# Mutations in a minibinder designed against a Nocardia polyketide cyclase/dehydrase/lipid transport protein

The binder covered a helical face of its target, a Nocardia polyketide cyclase/dehydrase/lipid transport protein, together with neighbouring loops and strands. This surface mixed hydrophobic side chains with charged ones, notably arginines. All structures and binding effects described here were predicted by computation, and none was measured.

Target sequence: MTQVRSSVSRLVNAPRAEVWAAVSDPGRMAEWIATHDHWIGHTPRSLEAGAKVRAQVTMFSMVGTIEMTVADCRAPKTLQLTGVGIAGTHLTYTLTLSSEDTAESLVTLETCLGGAALRDADAAIIERATTMEAKRSLRRLADGFAVAPRP

Starting sequence of the 90-residue binder: MRRRRKLTRVYELSDGTPLRLETALVEVGDGRVEFDVSDEELMIFMRVNLRTGSVEVYPFGKDPEAVRREAEELKRIARRAVREFLEEYR

Predicted structure:
């Protein structure tokens, strides 16, 4: 079974608690997640382990619905979502925050895609696209904090 | 130690829309040499085989119709970006 894995990291000029508040807020996901279109149904107030959410997403220019489950939510360090969506594609997103100091955070987004549909695709091309989507997402996240004054 | 070579340049579609293209050499395990050309704003990735002239266009953003409408122009620009990469880096 073909799997695609991507890992992207980016420094964000904000304390980990502030970055965590942004990434754990479902209402803000359209602001930074490049593939997220909108939540379907009720937008959750918080992402607690075991919670289930549905979203319309665009991945590889295909619009689809995924249902995701919060597999892990350990504030202020780790958020993990698992989901099944377009053509039975299994997705796991793992976001990890670490502090570099009191004013900076290292954000790592790991993406795992699997499923029967990937056997008919060029896995290297899909890996490149997944990595670019993640880089764009983390750039958007970091841009939300770009105005912090630093001497 | 492996060094990554890439060239970023701004190009324009015929309607004046800017394209900020990153061009990089891709090593292919079967002996083929191909180039990746990408634009983050359109969320496109293109793979150019200069020997055959073929260009594969992979839209992965939210407006694939815009990419399809400009596909032939995008392919021509991608080939140009690869030629300019080769002139710069030999």
């Amino acid at each position: 079974m073909t799997q695609v894995r991507s890992s992207v990291s980016r420094l964000v000029n904000a304390p980990r608690a502030e970055v965590w508040a942004a990434v754990s807020d479902p209402g803000r996901m359209a602001e930074w997640i490049a593939t997220h279109d909108h939540w379907i149904g009720h937008t959750p107030r918080s992402l607690e382990a075991g919670a289930k959410v549905r979203a319309q997403v665009t991945m590889f220019s295909m619009v689809g619905t995924i249902e995701m489950t919060v597999a892990d939510c350990r504030a202020p360090k780790t958020l993990q979502l698992t989901g099944v969506g377009i053509a039975g594609t299994h997705l796991t997103y793992t976001l990890t925050l670490s502090s570099e100091d009191t004013a900076e955070s290292l954000v790592t987004l790991e993406t795992c895609l699997g499923g029967a549909a990937l056997r008919d695709a060029d896995a290297a091309i899909i890996e490149r696209a997944t990595t670019m989507e993640a880089k764009r997402s983390l750039r958007r996240l970091a841009d939300g904090f770009a105005v912090a004054p630093r001497p | 130690m492996r060094r990554r070579r890439k060239l970023t340049r701004v190009y324009e579609l015929s309607d004046g829309t800017p394209l900020r293209l990153e061009t990089a050499l891709v090593e292919v395990g079967d002996g083929r040499v191909e180039f990746d050309v990408s634009d983050e704003e359109l969320m496109i990735f293109m793979r150019v085989n200069l020997r055959t002239g073929s260009v594969e266009v992979y839209p992965f953003g939210k407006d694939p119709e815009a990419v399809r409408r400009e596909a032939e122009e995008l392919k021509r620009i991608a080939r140009r970006a690869v030629r300019e990469f080769l002139e710069e880096y030999r």

Each candidate was derived from, and compared with, the best design at that point, termed the parent sequence. Residues belong to the binder unless assigned to the target.

## 1. Positions 36 and 60

The first candidate carried leucine in place of Asp36, which formed a salt bridge with target Arg128, and tyrosine in place of Phe60, which lay against target Phe60, Ala129, Met132 and Glu133. For this variant, predicted binding was far worse, and no reliable complex emerged. Losing the charge pair or introducing a hydroxyl into a largely hydrophobic patch could each have been responsible.

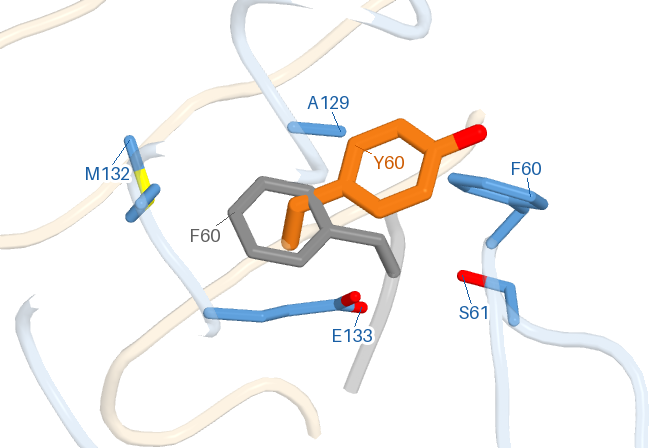
Tyrosine (orange) in place of Phe60 (gray), with target Phe60, Ser61, Ala129, Met132 and Glu133 (blue). In every panel, a dashed line is a polar contact in that particular model; only those that persist from model to model count as bonds in the text.

## 2. Positions 40, 60, 61 and 62

The binder was altered by asparagine in place of Glu40, tyrosine in place of Phe60, phenylalanine in place of Gly61 and arginine in place of Lys62. Glu40 had paired with target Arg139 and Lys62 with target Asp37, while the backbone at 60 and 61 hydrogen-bonded to target Ser61. The modelled grip was greatly loosened, leaving no dependable pose. Replacing glycine may have strained the loop, although no mutation could be singled out.

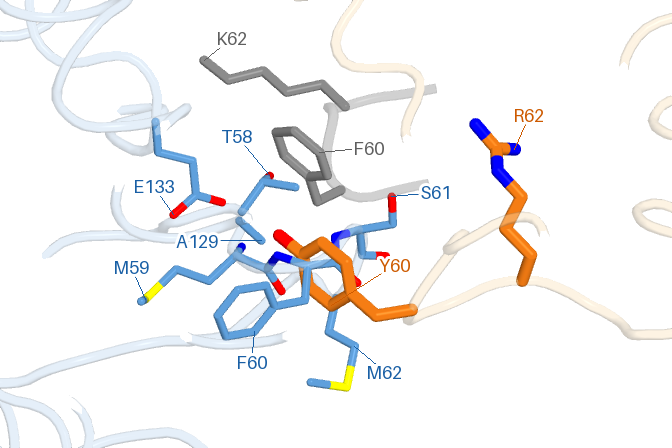
Arginine in place of Lys62 and tyrosine in place of Phe60, superposed on the parent's pose, near target Thr58, Phe60, Ser61 and Ala129.

## 3. Position 39

Asparagine was introduced in place of Asp39, a loop residue without persistent target contact. Predicted affinity rose, and this candidate became the parent sequence. The backbones of Asn39 and Leu42 now hydrogen-bonded to target Arg136, replacing a bond from Glu40, and Asp36 and Met43 gained packing against target Met132. Removing a charge from this acidic loop may have let it settle more favorably around the arginine.

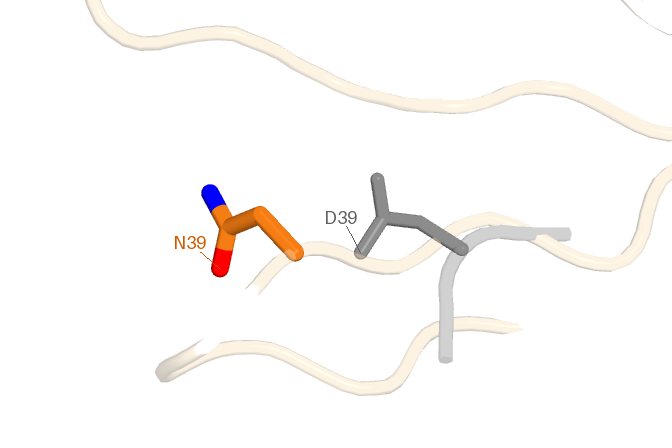
Asparagine in place of Asp39, with the earlier binder superposed on the variant's pose and no target residue near enough to draw.

## 4. Position 60

This candidate had glycine in place of Phe60, whose ring by then covered target Ile125, Arg128, Ala129 and Met132. The interface was predicted to bind much more weakly, and the binder could not be placed with confidence. Deleting the side chain probably left a hydrophobic patch uncovered and made the loop more flexible.

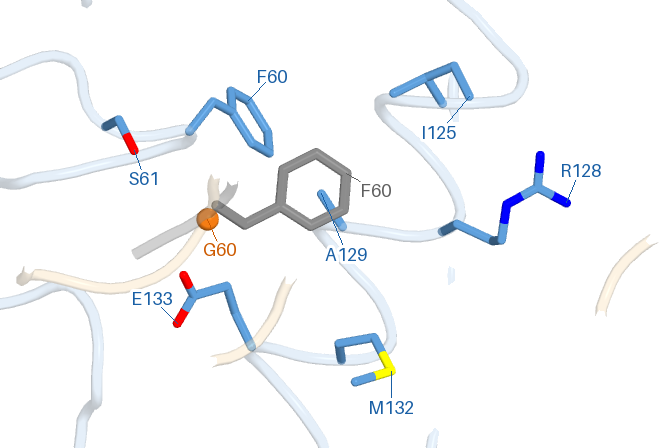
Glycine in place of Phe60, beside target Ile125, Arg128, Ala129 and Met132.

## 5. Positions 45 and 62

Methionine was put in place of Phe45, which rested on target Ile125 and Arg128, and glutamine in place of Lys62, which contacted target His36, Asp37 and Thr58. The computed grip slackened sharply, with no credible binding arrangement. Glutamine cannot form a salt bridge with the aspartate and methionine lacks a flat ring, so either change may have mattered.

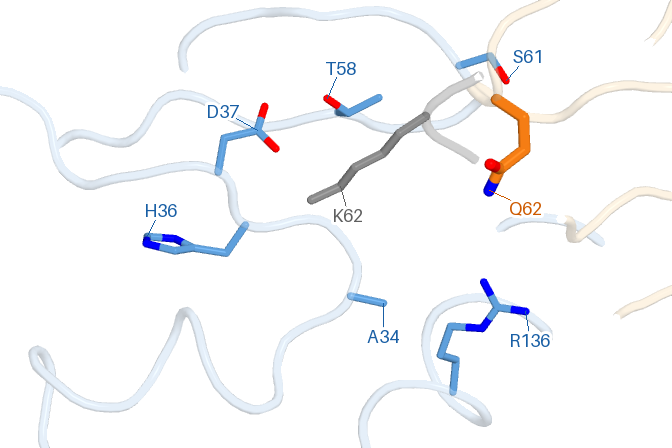
Glutamine in place of Lys62, superposed on the parent's pose, near target His36, Asp37 and Thr58.

## 6. Positions 43 and 60

The binder received tyrosine in place of both Met43, which lay across target Met132, Glu133 and Arg136, and Phe60, its neighbour on the helical face. Predicted affinity fell steeply, and the complex was poorly defined. The larger side chains may have crowded each other or the target.

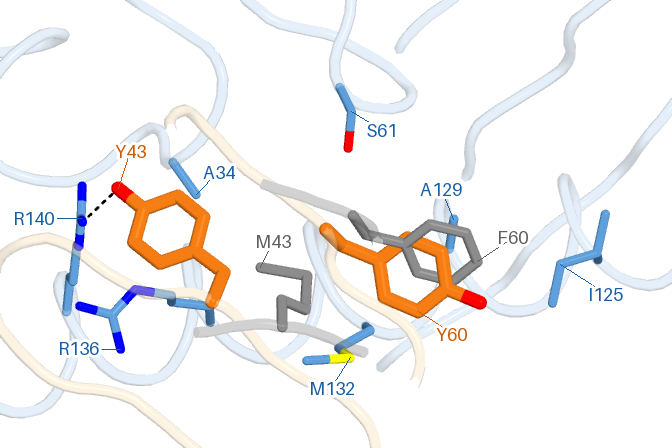
Tyrosines in place of Phe60 and Met43, near target Ile125, Ala129, Met132 and Arg136.

## 7. Position 6

Glutamate was substituted in place of Lys6, which sat close to the like-charged target Lys135. For this variant, modelled binding was far poorer and no trustworthy pose was found. The contacts did not explain this, since reversing the charge might have been expected to relieve repulsion.

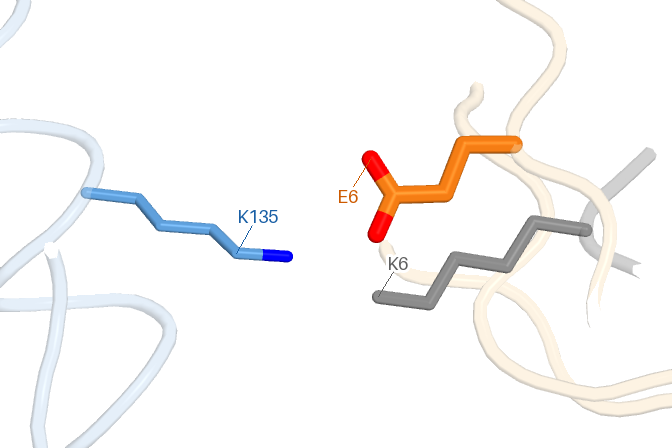
Glutamate in place of Lys6, with target Lys135.

## 8. Positions 36 and 41

The binder was altered by methionine in place of Asp36, which contacted target Arg128 and Met132, and tyrosine in place of Glu41, which grazed target Arg136. Its predicted hold weakened greatly, and its position became uncertain. As in the first candidate, a hydrophobic residue at 36 removed the salt bridge to target Arg128, a plausible cause that neither candidate isolated.

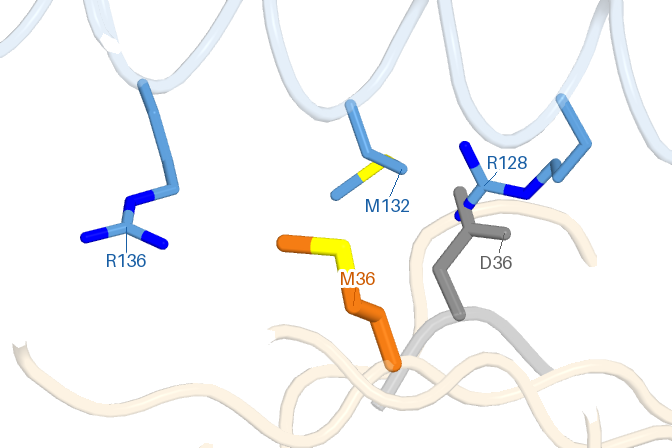
Methionine in place of Asp36, near target Arg128, Met132 and Arg136.

## 9. Positions 38 and 62

Glutamate was introduced in place of Ser38, which only brushed target Met132 and Arg136, and arginine in place of Lys62, the partner of target Asp37. Computed affinity increased, and both mutations entered the parent sequence. Glu38 formed a salt bridge with target Arg136. Arg62 kept the lysine's contacts and added hydrogen bonds to target Thr58 and the backbone of target Ala34. Glutamate's reach and arginine's additional hydrogen-bond donors may both have helped.

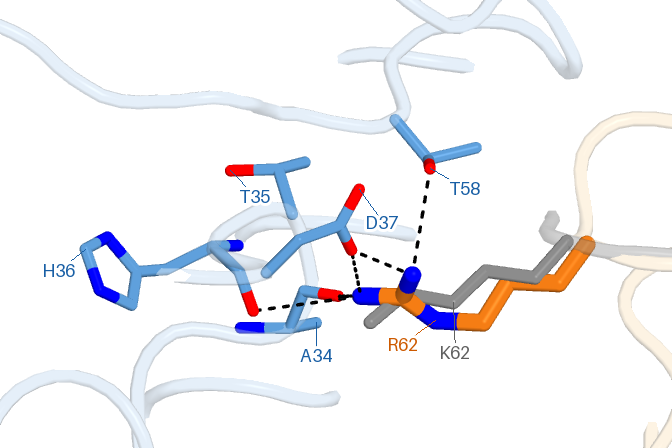
Arginine in place of Lys62, with target Ala34, Thr35, His36, Asp37 and Thr58.

## 10. Position 43

This candidate carried isoleucine in place of Met43, which packed against target Met132, Glu133 and Arg136. The interface was predicted to bind worse. Ile43 retained target Met132 and Arg136 but no longer reached Glu133. A side chain branched near the backbone probably fitted this surface less well than flexible methionine.

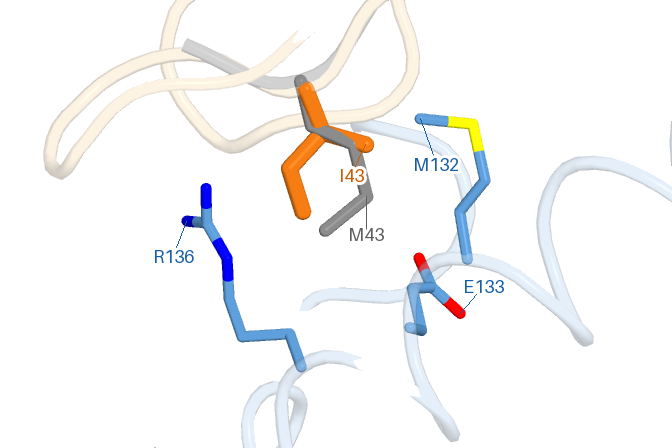
Isoleucine in place of Met43, with target Met132, Glu133 and Arg136.

## 11. Position 22

The binder was given isoleucine in place of Glu22, a strand residue in marginal contact with target Lys135. Its modelled grip was much loosened. Ile22 made no lasting contact, and Phe60 lost its packing on target Arg128, although Glu38 gained a salt bridge with target Arg139. The glutamate may have supplied a useful attraction to the lysine even without close contact.

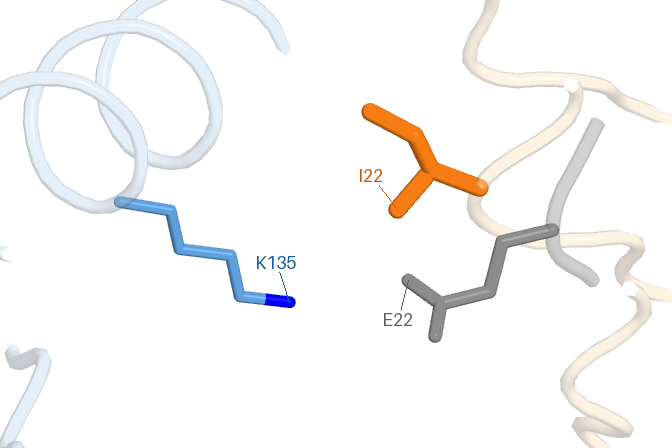
Isoleucine in place of Glu22, with target Lys135.

## 12. Positions 43 and 45

Isoleucine in place of Met43 was combined with tyrosine in place of Phe45, at positions that together spanned the target helix from Ile125 to Arg136. Predicted affinity fell. Tyr45 preserved the packing on target Ile125 and Arg128, but Ile43 missed target Glu133, and Phe60 lost its bond to the backbone of target Ser61. Isoleucine alone had produced a similar decline, so the tyrosine was not necessarily harmful.

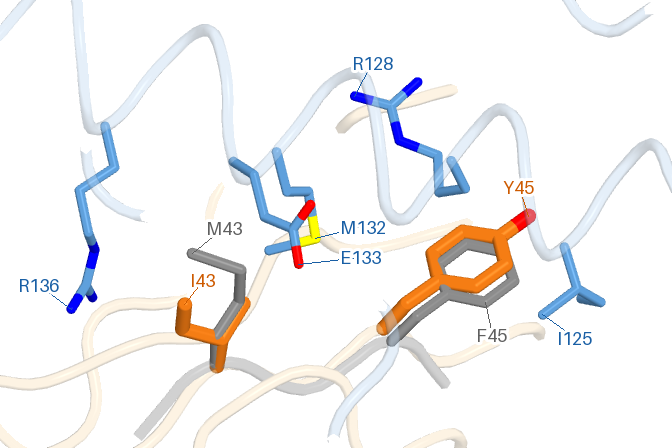
Isoleucine in place of Met43 and tyrosine in place of Phe45, with target Ile125, Arg128, Met132, Glu133 and Arg136.

## 13. Positions 40 and 60

Tyrosine was introduced in place of both Glu40, now only lightly touching target Arg136, and Phe60, which covered the patch around target Ala129. For this variant, computed binding was far worse, with no convincing pose. Every candidate containing Tyr60 had fared this way, suggesting little tolerance for its hydroxyl, although it was never tested alone.

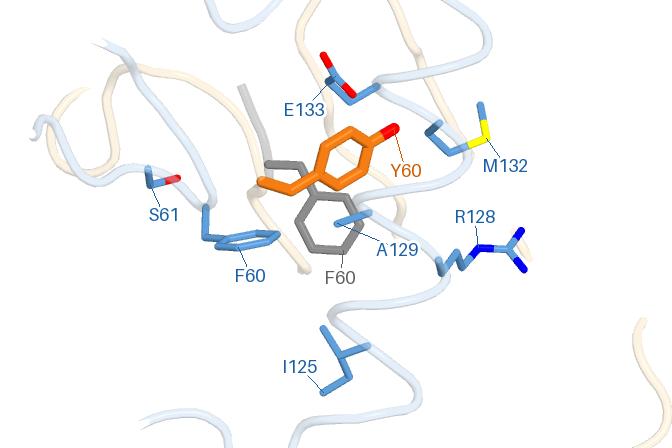
Tyrosine in place of Phe60, near target Ser61, Ile125, Arg128, Ala129 and Met132.

## 14. Positions 24, 26, 45 and 60

The binder was altered by valine in place of Ala24, alanine in place of Val26, tyrosine in place of Phe45 and leucine in place of Phe60. Ala24 had skimmed target Arg128, Val26 had no regular contact, and both phenylalanines had lain against target Ile125 and Arg128. The predicted grip tightened, and all four mutations passed into the parent sequence.

Val24, Tyr45 and Leu60 all packed against target Arg128, while Ala26 stayed clear of the target. Leu60 kept target Ala129 but gave up Ile125 and Met132, and Arg62 gained a bond to the backbone of target Thr35. Closer packing around the arginine may have underlain the gain, but individual contributions were unresolved.

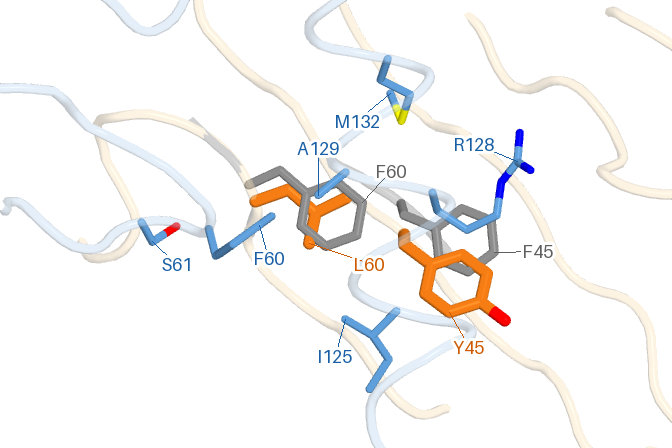
Leucine in place of Phe60 and tyrosine in place of Phe45, near target Ser61, Ile125, Arg128 and Ala129.

## 15. Position 24

Alanine was restored in place of Val24, which rested against target Arg128. Predicted affinity dropped sharply. Neither Ala24 nor Leu60 now packed on that arginine, Glu22 lost a salt bridge with target Lys135, and Arg62 lost its bond to target Thr35. Valine therefore mattered in this sequence, probably because its bulk helped to seat the binder against the helix.

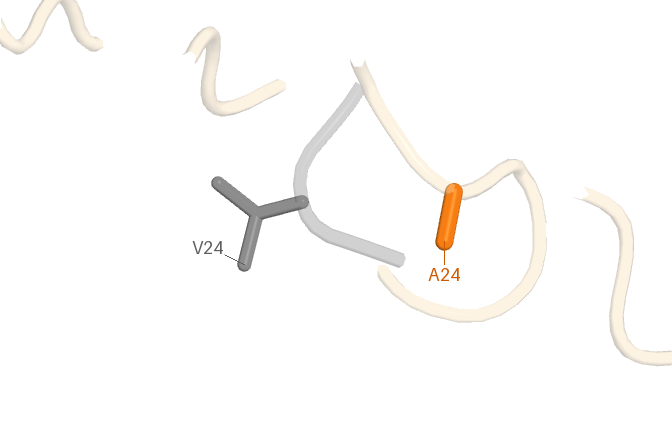
Alanine in place of Val24, with the earlier binder superposed on the variant's pose and no target residue close enough to show.

## 16. Positions 43 and 58

This candidate had isoleucine in place of Met43, which lay over target Met132, Glu133 and Arg136, and histidine in place of Tyr58, which touched target Ile125. The interface was predicted to bind less well. His58 kept its contact and Arg47 gained a salt bridge with target Asp122, but Ile43 again fell short of target Glu133. The isoleucine was a likely contributor, leaving the histidine's effect uncertain.

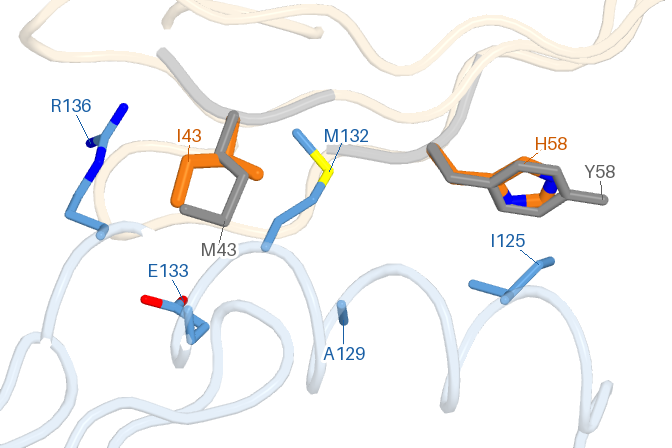
Isoleucine in place of Met43 and histidine in place of Tyr58, near target Ile125, Met132, Glu133 and Arg136.

## 17. Positions 40, 43, 44 and 45

The binder received alanine in place of Glu40, valine in place of Met43, proline in place of Ile44 and asparagine in place of Tyr45. Met43 and Tyr45 had packed along the target helix, which Glu40 and Ile44 only grazed. The computed hold was far weaker, and no reliable complex was obtained. Proline may have disrupted the strand, while its shortened neighbours offered less packing surface.

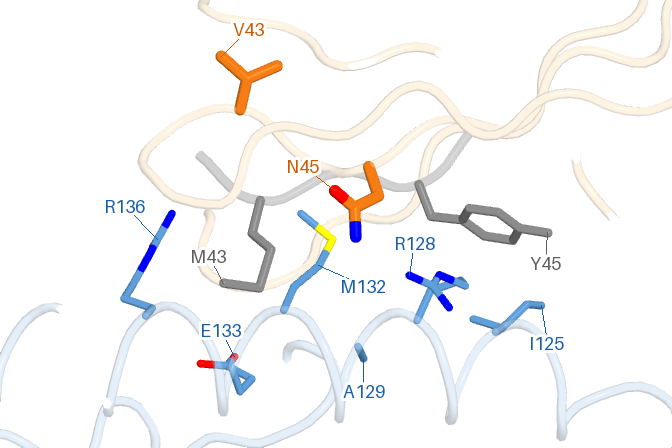
Valine in place of Met43 and asparagine in place of Tyr45, superposed on the parent's pose, near target Ile125, Arg128, Met132 and Arg136.

## 18. Position 43

Isoleucine alone was introduced in place of Met43, which still contacted target Met132, Glu133 and Arg136. Predicted affinity fell substantially. Ile43 retained these partners, and Glu38 gained a salt bridge with target Arg139, so the contacts did not explain the decline. Methionine's advantage presumably lay in its shape or flexibility, beyond simply reaching target Glu133.

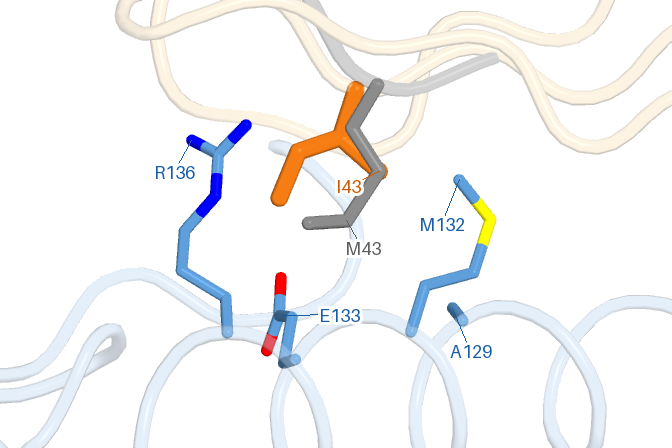
Isoleucine in place of Met43, with target Ala129, Met132, Glu133 and Arg136.

## The resulting design and the preferences of the target

Candidate 14 was the best design overall, with a confidently modelled interface and far better predicted binding than the starting sequence. It carried the mutations Val24, Ala26, Glu38, Asn39, Tyr45, Leu60 and Arg62.

Final sequence: MRRRRKLTRVYELSDGTPLRLETVLAEVGDGRVEFDVENEELMIYMRVNLRTGSVEVYPLGRDPEAVRREAEELKRIARRAVREFLEEYR

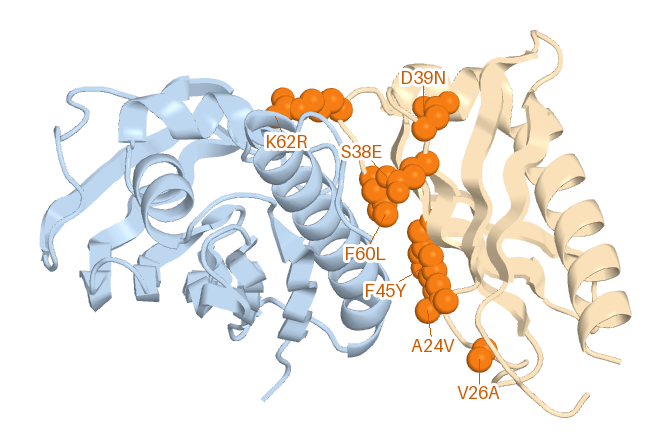
The final complex, with the target in pale blue, the binder in pale orange and side chains differing from the start as orange spheres.

The predictions favored hydrophobic packing along the target helix, bordered by complementary charges. Valine at 24, an aromatic ring at 45 and leucine or phenylalanine at 60 enclosed target Arg128, while Tyr58 covered target Ile125 and methionine at 43 lay over target Met132. Acidic residues at 22, 36 and 38 paired with target Lys135, Arg128 and Arg136, respectively, and neutral asparagine suited position 39. Beside the helix, the backbone of residues 59 to 61 bonded to target Ser61, and arginine at 62 engaged target Asp37 and the adjacent loop.

Single mutations argued against alanine at 24, isoleucine at 22 or 43, glycine at 60 and glutamate at 6. Tyrosine at 60, hydrophobic residues at 36, glutamine at 62 and proline at 44 were also disfavored, though only in combination with other changes. Finally, an extra salt bridge from Glu38 to target Arg139 appeared in several candidates with weaker predicted binding, so the predictions favored preserving the fit along the helix over simply adding charge pairs.